A nanobody on a Pedobacter rhodanese domain: mutations at the interface

The nanobody covers a surface that is acidic on one side and greasy on the other. A helix of the target offers several glutamates beside a valine and a leucine; next to it lie a loop near the N-terminus and strand residues that include asparagines and a tyrosine. The target is a rhodanese domain-containing protein from an unclassified Pedobacter, and the sequence may be only one domain of it. Whether a mutation strengthens, weakens or preserves binding is judged computationally throughout, and the structures are computed too; none of it is measured in the laboratory.

Target sequence: MGEADITEIGGEELSVLMESSATLVVDVRELSELPKLNPKVIRQVPMSKFNTYLQTDIPQKNIVLLCQHGIRSVTAAEALNDKYGNTKNIYSLKGGIAKWQNYLKEVQR

Starting nanobody, 115 residues: EVQLVESGGGLVQAGESLRLSCAASGSLSAYSLLGWYRQPPGKQREGVAAILLQKVIHYAESVKGRFAISKANAKNTVYLQMNSLRPEDTAVYYCKVVRDGTPYWGQGTQVTVSS

The predicted pose of the binder on its target:
Amino acid sequence: MGEADITEIGGEELSVLMESSATLVVDVRELSELPKLNPKVIRQVPMSKFNTYLQTDIPQKNIVLLCQHGIRSVTAAEALNDKYGNTKNIYSLKGGIAKWQNYLKEVQR
Amino acid sequence: EVQLVESGGGLVQAGESLRLSCAASGSLSAYSLLGWYRQPPGKQREGVAAILLQKVIHYAESVKGRFAISKANAKNTVYLQMNSLRPEDTAVYYCKVVRDGTPYWGQGTQVTVSS
């Protein structure tokens, strides 16, 4: 098992991070999953296509991964952490959309 | 069960400095967010400065370059150094911490900046 534990955050930390243009929020759910989030605020990169995405350069310093329950997003965060390590701050939303759905609706308006 | 006590507020002239302190009842390492917020007269509470995950510092645009957040883990205390104060910085200033996703707030300390 990996030695690098992924930092998990909640909605309070996400709210602060989203105030910065240095933060990218990535939804790793498949396209068919609900609820839909605002793609102008939260980028969608399905887990099924995430390996291709890993080959691109991400300019943002802070990256927050999310999914429905916070499980797949930890896997995605581990992959980004292997690539970027100490050069970026990489987080997963603990509990995912299911826990933070009302909060995410407010932040995306 | 998190207790926060702010201090250091007061009345100052524009251009002067103040340092706010927030003494927390527990270890600062237990908190995923350490922050300062303020409520100007007749306005909603707004974020001022935060330390996220012991590491990432964020400032509101209106205070960048003038305010500095810091902490002393040995004293379980978070600080806000406020330099070059302006009348528009007048507000009640609140300390906030987050533990296990739950926010906790101090009672606030008044800062008044006269021109």

Numbering runs sequentially along each chain, so the nanobody numbers do not follow a standard antibody scheme. In the starting model, the nanobody's CDR1 places Ser32 against target Glu13, with a hydrogen bond. CDR2 supplies Leu52, over target Glu13, Val16 and Leu17; Leu53, near Thr7, Ile9 and Tyr91; Lys55, hydrogen-bonded to Asn89; and His58, beside Val16 and Glu19, with a hydrogen bond to the glutamate. In CDR3, Lys96 forms a salt bridge with target Glu12, which Val98 and Pro103 also contact. This design is the first baseline, and each mutation is judged against the baseline of its moment.

1. Trial 1 makes the mutation L33K in CDR1. It is strongly disfavored by the calculation, and the baseline stays. Leu33 makes only light contact with target Glu12, Glu13 and Val16. With lysine the model no longer settles on a reliable placement, so there are no new contacts to read. A positive charge might have been expected to suit the two glutamates; perhaps the cost lies in putting a charge where a greasy side chain sat near Val16.

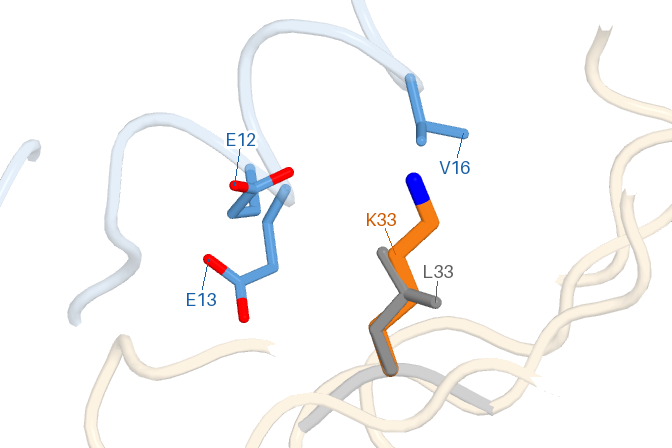
Close-up of L33K, laid onto the earlier design's pose, with the old side chain gray, the new one orange, and target residues Glu12, Glu13 and Val16 blue. Throughout, dashed lines are the polar contacts of just the one model drawn; the text goes by what most predictions agree on, which may be fewer bonds.

2. Trial 2 turns to the end of CDR2 with H58V. The calculation favors it, and the valine is carried forward into a new baseline. His58 touches target Val16 and Glu19 and hydrogen-bonds to the glutamate. Val58 gives up that bond and instead rests against Val16 and Ser20. A likely reading is that a small nonpolar side chain beside Val16 is worth more here than the polar link to Glu19.

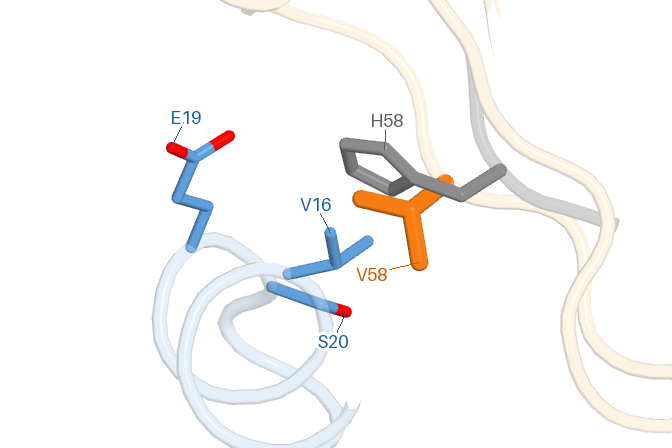
Close-up of H58V with target residues Val16, Glu19 and Ser20.

3. Trial 3 replaces a small polar CDR1 residue with a large aromatic one, S32W. This is predicted to be very harmful, and the baseline is kept. Ser32 sits against target Glu13 and hydrogen-bonds to it. The tryptophan variant has no dependable modelled pose. Its bulk is probably too much for a place that serine fills.

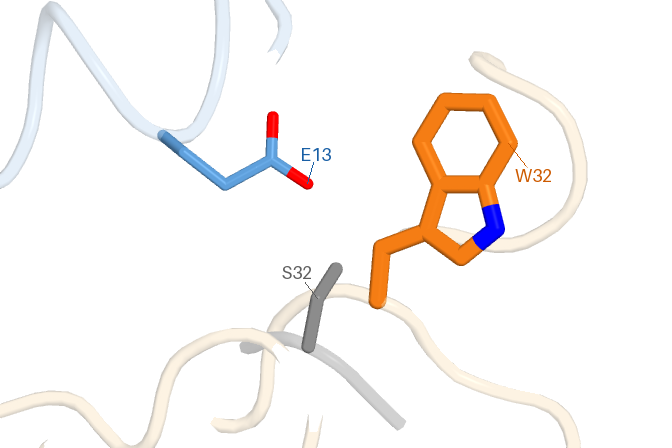
Close-up of S32W with target residue Glu13.

4. Trial 4 reverses a charge in CDR3 with K96D. It is expected to reduce affinity severely, so Lys96 remains in the baseline. That lysine forms a salt bridge with target Glu12. Aspartate would bring a negative charge towards a negative residue, and the model finds no trustworthy arrangement for it. Lost attraction plus new repulsion is the natural inference.

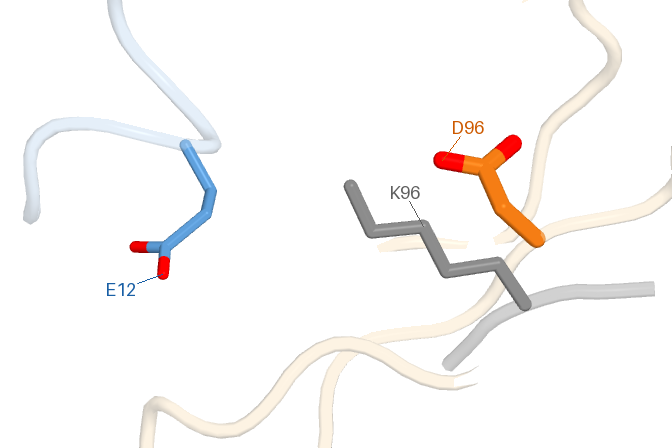
Close-up of K96D with target residue Glu12.

5. Trial 5 combines L33K, V58T and K96N, altering all three CDRs at once. The calculation disfavors the set by a wide margin, and none of it is kept. In the baseline, Leu33 and Val58 lie against target Val16, with Val58 also reaching Ser20, while Lys96 pairs with Glu12. The variant has no confident placement. Together the mutations make two nonpolar positions more polar and remove the charge that answers Glu12, but the trial cannot divide the blame among them.

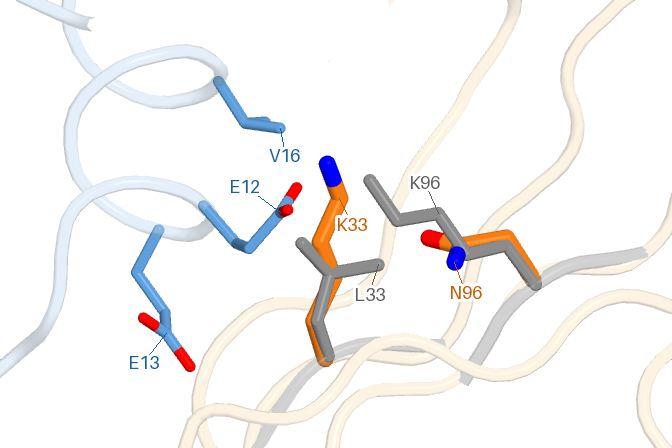
Close-up of L33K and K96N, laid onto the earlier design's pose, with target residues Glu12, Glu13 and Val16.

6. Trial 6 enlarges a small residue at the start of CDR2, A50M. The prediction is harmful, though not drastically so, and alanine stays. Ala50 only grazes target Val16, whereas Met50 makes fuller contact with it. More contact therefore does not bring a better result. The longer side chain may be costly to fit at this spot, but the contacts themselves do not show why.

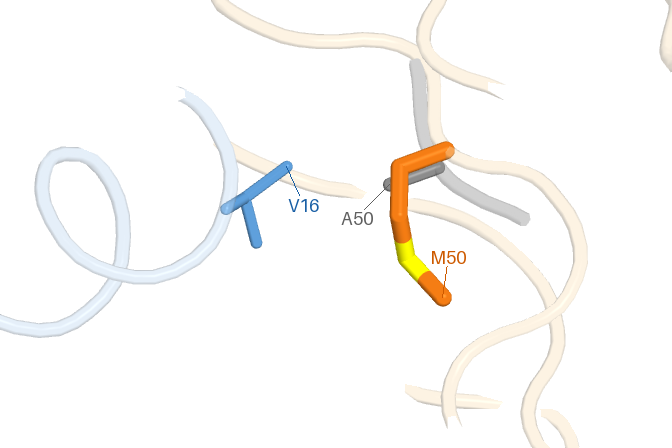
Close-up of A50M with target residue Val16.

7. Trial 7 brings together L33G, L52W and V58T. As a group they are predicted to be very harmful, and the baseline is unchanged. Before the change, Leu33 and Val58 touch target Val16, and Leu52 covers Glu13, Val16 and Leu17. Afterwards the model offers no reliable pose. The set removes one greasy side chain, makes another more polar and greatly enlarges a third; any of these could disturb the fit around Val16, and the trial does not separate them.

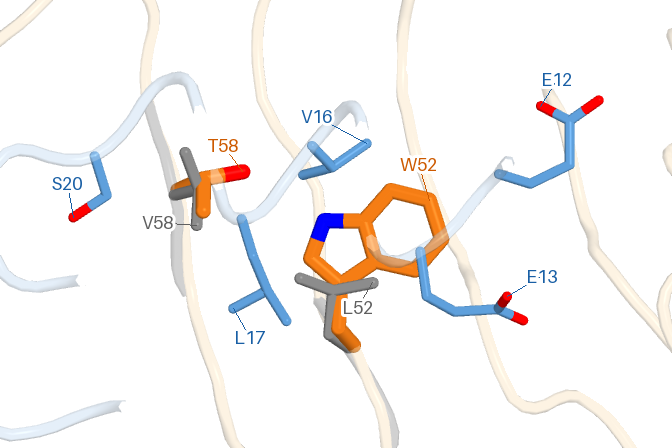
Close-up of L52W and V58T, laid onto the earlier design's pose, with target residues Glu12, Glu13, Val16, Leu17 and Ser20.

8. Trial 8 trims a CDR2 side chain slightly, L52V. It is expected to enhance affinity by a large margin, and the valine joins the baseline. Val52 keeps the same three target neighbors as Leu52: Glu13, Val16 and Leu17. Elsewhere in CDR2, Val56 gains contact with Leu17 and Val58 with Glu19. The smaller nonpolar residue plausibly suits this spot better, although the unchanged contacts of residue 52 do not by themselves explain so large a gain.

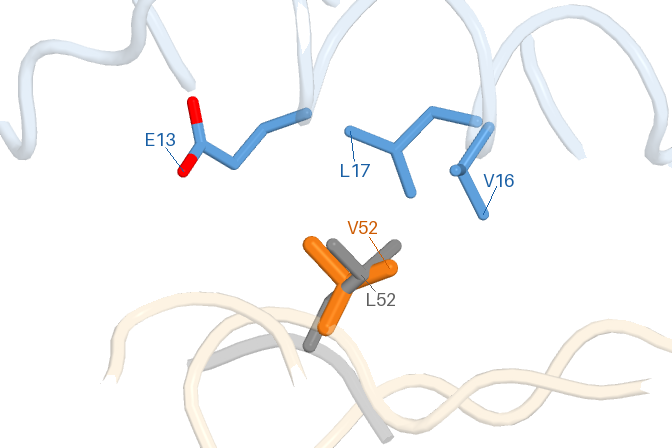
Close-up of L52V with target residues Glu13, Val16 and Leu17.

9. Trial 9 joins L53M and V56T in CDR2 with P103E in CDR3. The combination is disfavored by the calculation, and the baseline stands. Met53 keeps the contacts of Leu53 with target Thr7 and Tyr91 and adds Ile9. Thr56 retains Leu17, loses Asn62, and gains hydrogen bonds to Asn89 and Tyr91. Glu103, in place of a proline that rests on Glu12, puts like charges near each other. That repulsion is a reasonable suspect, but it is not isolated here.

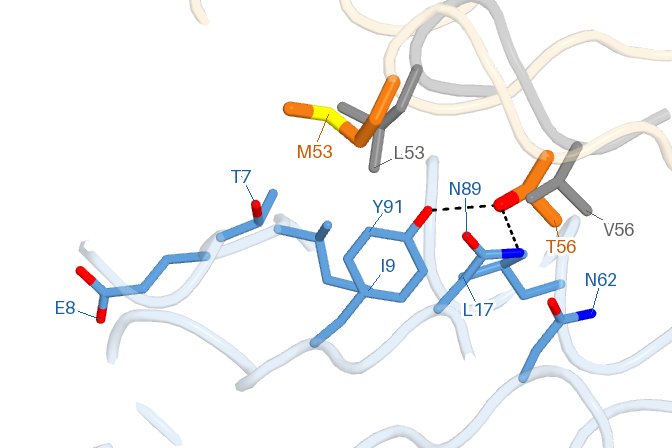
Close-up of L53M and V56T with target residues Thr7, Glu8, Ile9, Leu17, Asn62, Asn89 and Tyr91.

10. Trial 10 tests K55T, V58H and P103G together. They are predicted to be very harmful as a set, and all three are dropped. Thr55 loses the hydrogen bond that Lys55 makes to target Asn89, and Gly103 loses the proline's contact with Glu12. His58 regains a hydrogen bond to Glu19 and still touches Val16, but no longer Ser20. Two contacts vanish outright, which probably outweighs the one bond regained; the share of each mutation is unknown.

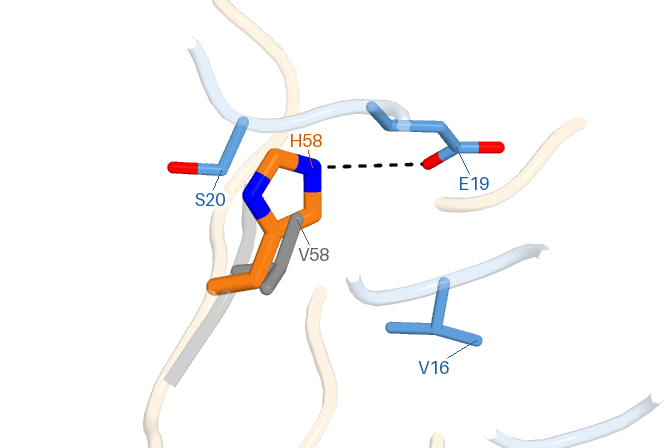
Close-up of V58H with target residues Val16, Glu19 and Ser20.

11. Trial 11 takes position 55 by itself, with K55H. The calculation finds it worse than the baseline, so lysine is retained. Both Lys55 and His55 hydrogen-bond to target Asn89, so the listed contact survives and does not account for the loss. One possibility is that the shorter, less strongly charged histidine makes that link less favorably.

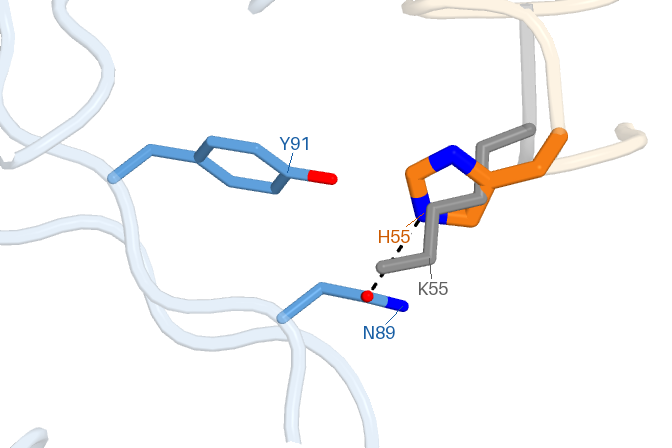
Close-up of K55H with target residues Asn89 and Tyr91.

12. Trial 12 applies L53K and Q54H in CDR2 and G101D in CDR3. The trio is favored by the calculation and becomes the new baseline. Lys53 still lies along target Thr7 and Tyr91, now touches Ile9, and hydrogen-bonds to the backbone of Glu8. His54, like Gln54, has no lasting target contact. Asp101 pairs with target Lys99 and touches Trp100, despite sitting near the like-charged Glu13. Ala50 gains contact with Val16 and Val56 with Asn89, while Val58 loses Glu19. The new polar links at 53 and 101 may drive the gain, but the mutations are not tested singly.

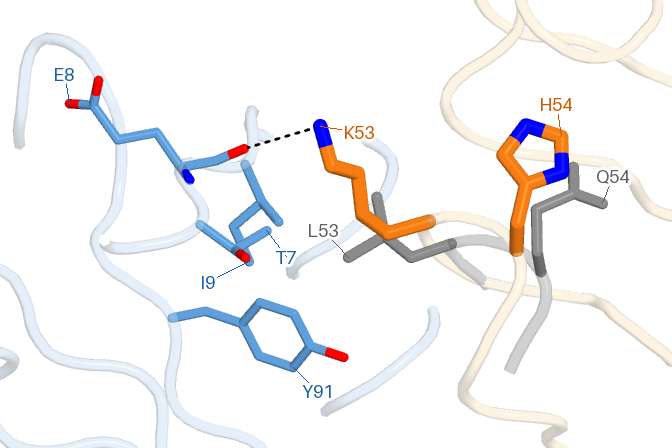
Close-up of L53K and Q54H with target residues Thr7, Glu8, Ile9 and Tyr91.

13. Trial 13 returns to CDR1 with S32I. A large loss is predicted, and serine is kept. Ile32 still touches target Glu13 and adds Ile9, but the hydrogen bond to Glu13 is gone. Lys53 also loses its bond to the backbone of Glu8 and its contact with Ile9. A nonpolar side chain is presumably a poor partner for a glutamate that serine can satisfy.

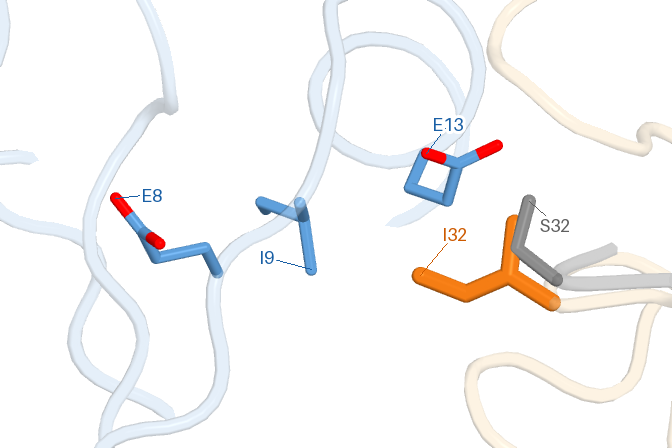
Close-up of S32I with target residues Glu8, Ile9 and Glu13.

14. Trial 14 cuts back a CDR2 side chain, V56A. It is expected to reduce affinity, and Val56 stays in the baseline. Val56 reaches target Leu17, Asn62, Asn89 and Tyr91; Ala56 keeps only Asn89. Val58 picks up Leu17, but Leu33 loses Glu12 and Ala50 loses Val16. The simplest inference is that alanine is too small to fill the space between these target residues.

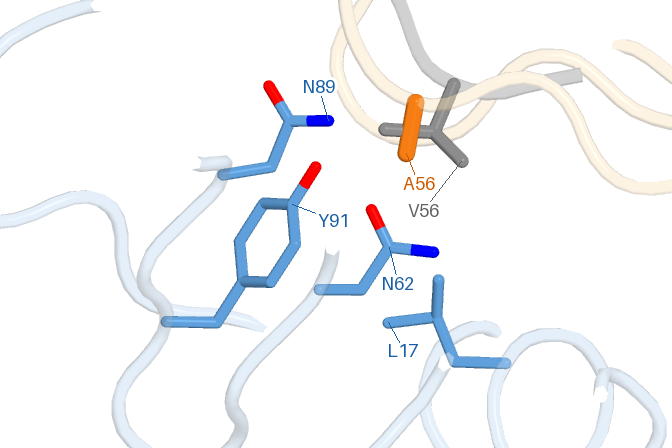
Close-up of V56A with target residues Leu17, Asn62, Asn89 and Tyr91.

15. Trial 15 exchanges one positive residue for another, K55R. It is predicted to be harmless, neither better nor worse to any meaningful degree, and the baseline keeps lysine. Arg55 preserves both the hydrogen bond and the side-chain contact with target Asn89. Long, positively charged, hydrogen-bonding side chains appear interchangeable here.

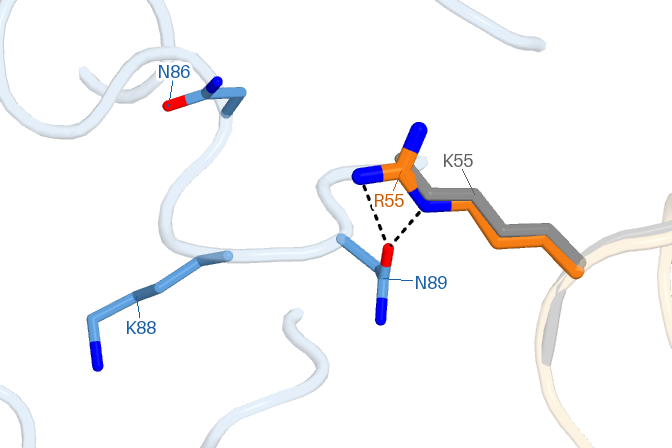
Close-up of K55R with target residues Asn86, Lys88 and Asn89.

16. Trial 16 examines P103E alone in CDR3. The calculation disfavors it, and proline remains. Pro103 rests against target Glu12, whereas Glu103 places a second negative charge close by. Lys53, in CDR2, also loses its hydrogen bond to the backbone of Glu8. Repulsion from Glu12 is the likely cause, and it now has support from a single mutation.

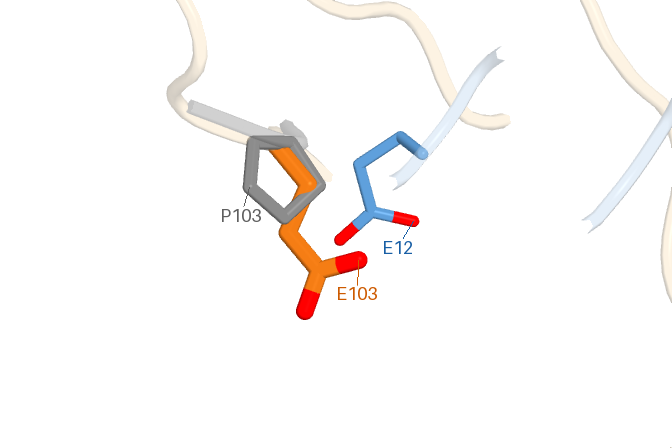
Close-up of P103E with target residue Glu12.

The best design overall is the baseline set in trial 12. It carries H58V, L52V, L53K, Q54H and G101D, and is predicted to be far better than the starting nanobody.

Final nanobody: EVQLVESGGGLVQAGESLRLSCAASGSLSAYSLLGWYRQPPGKQREGVAAIVKHKVIVYAESVKGRFAISKANAKNTVYLQMNSLRPEDTAVYYCKVVRDDTPYWGQGTQVTVSS

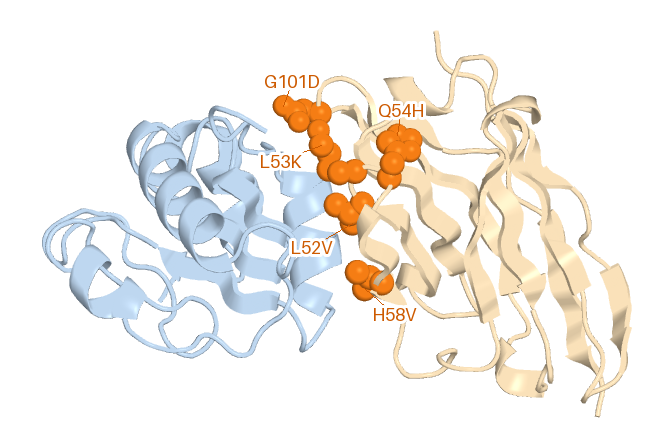
The whole final complex, with the target pale blue, the binder pale orange, and the side chains that differ from the start shown as orange spheres.

What the predictions favor is a binder that matches the acidic and greasy parts of this surface separately. Facing target Glu12, they favor a positive charge at nanobody position 96 and an uncharged proline at 103; acidic replacements at either place are disfavored. Facing Glu13, they favor a small hydrogen-bonding serine at 32, and both tryptophan and isoleucine fare much worse there.

Around target Val16 and Leu17, compact nonpolar side chains do best. Valine is preferred to leucine at 52 and to histidine at 58, and valine at 56 is preferred to alanine. Ala50 is better left small. At 33, leucine is preferred to lysine, while the glycine result comes only from a combination.

Near Asn89, position 55 wants a long, positively charged side chain that can hydrogen-bond: lysine and arginine are predicted to be equivalent, and histidine weaker. Lysine at 53, reaching the backbone of Glu8, and aspartate at 101, pairing with target Lys99, look promising, but they arrived together with Q54H and their separate worth is untested. The things to avoid are negative charge beside Glu12, bulk at 32 or 50, and the assumption that more contacts always mean a better predicted binder.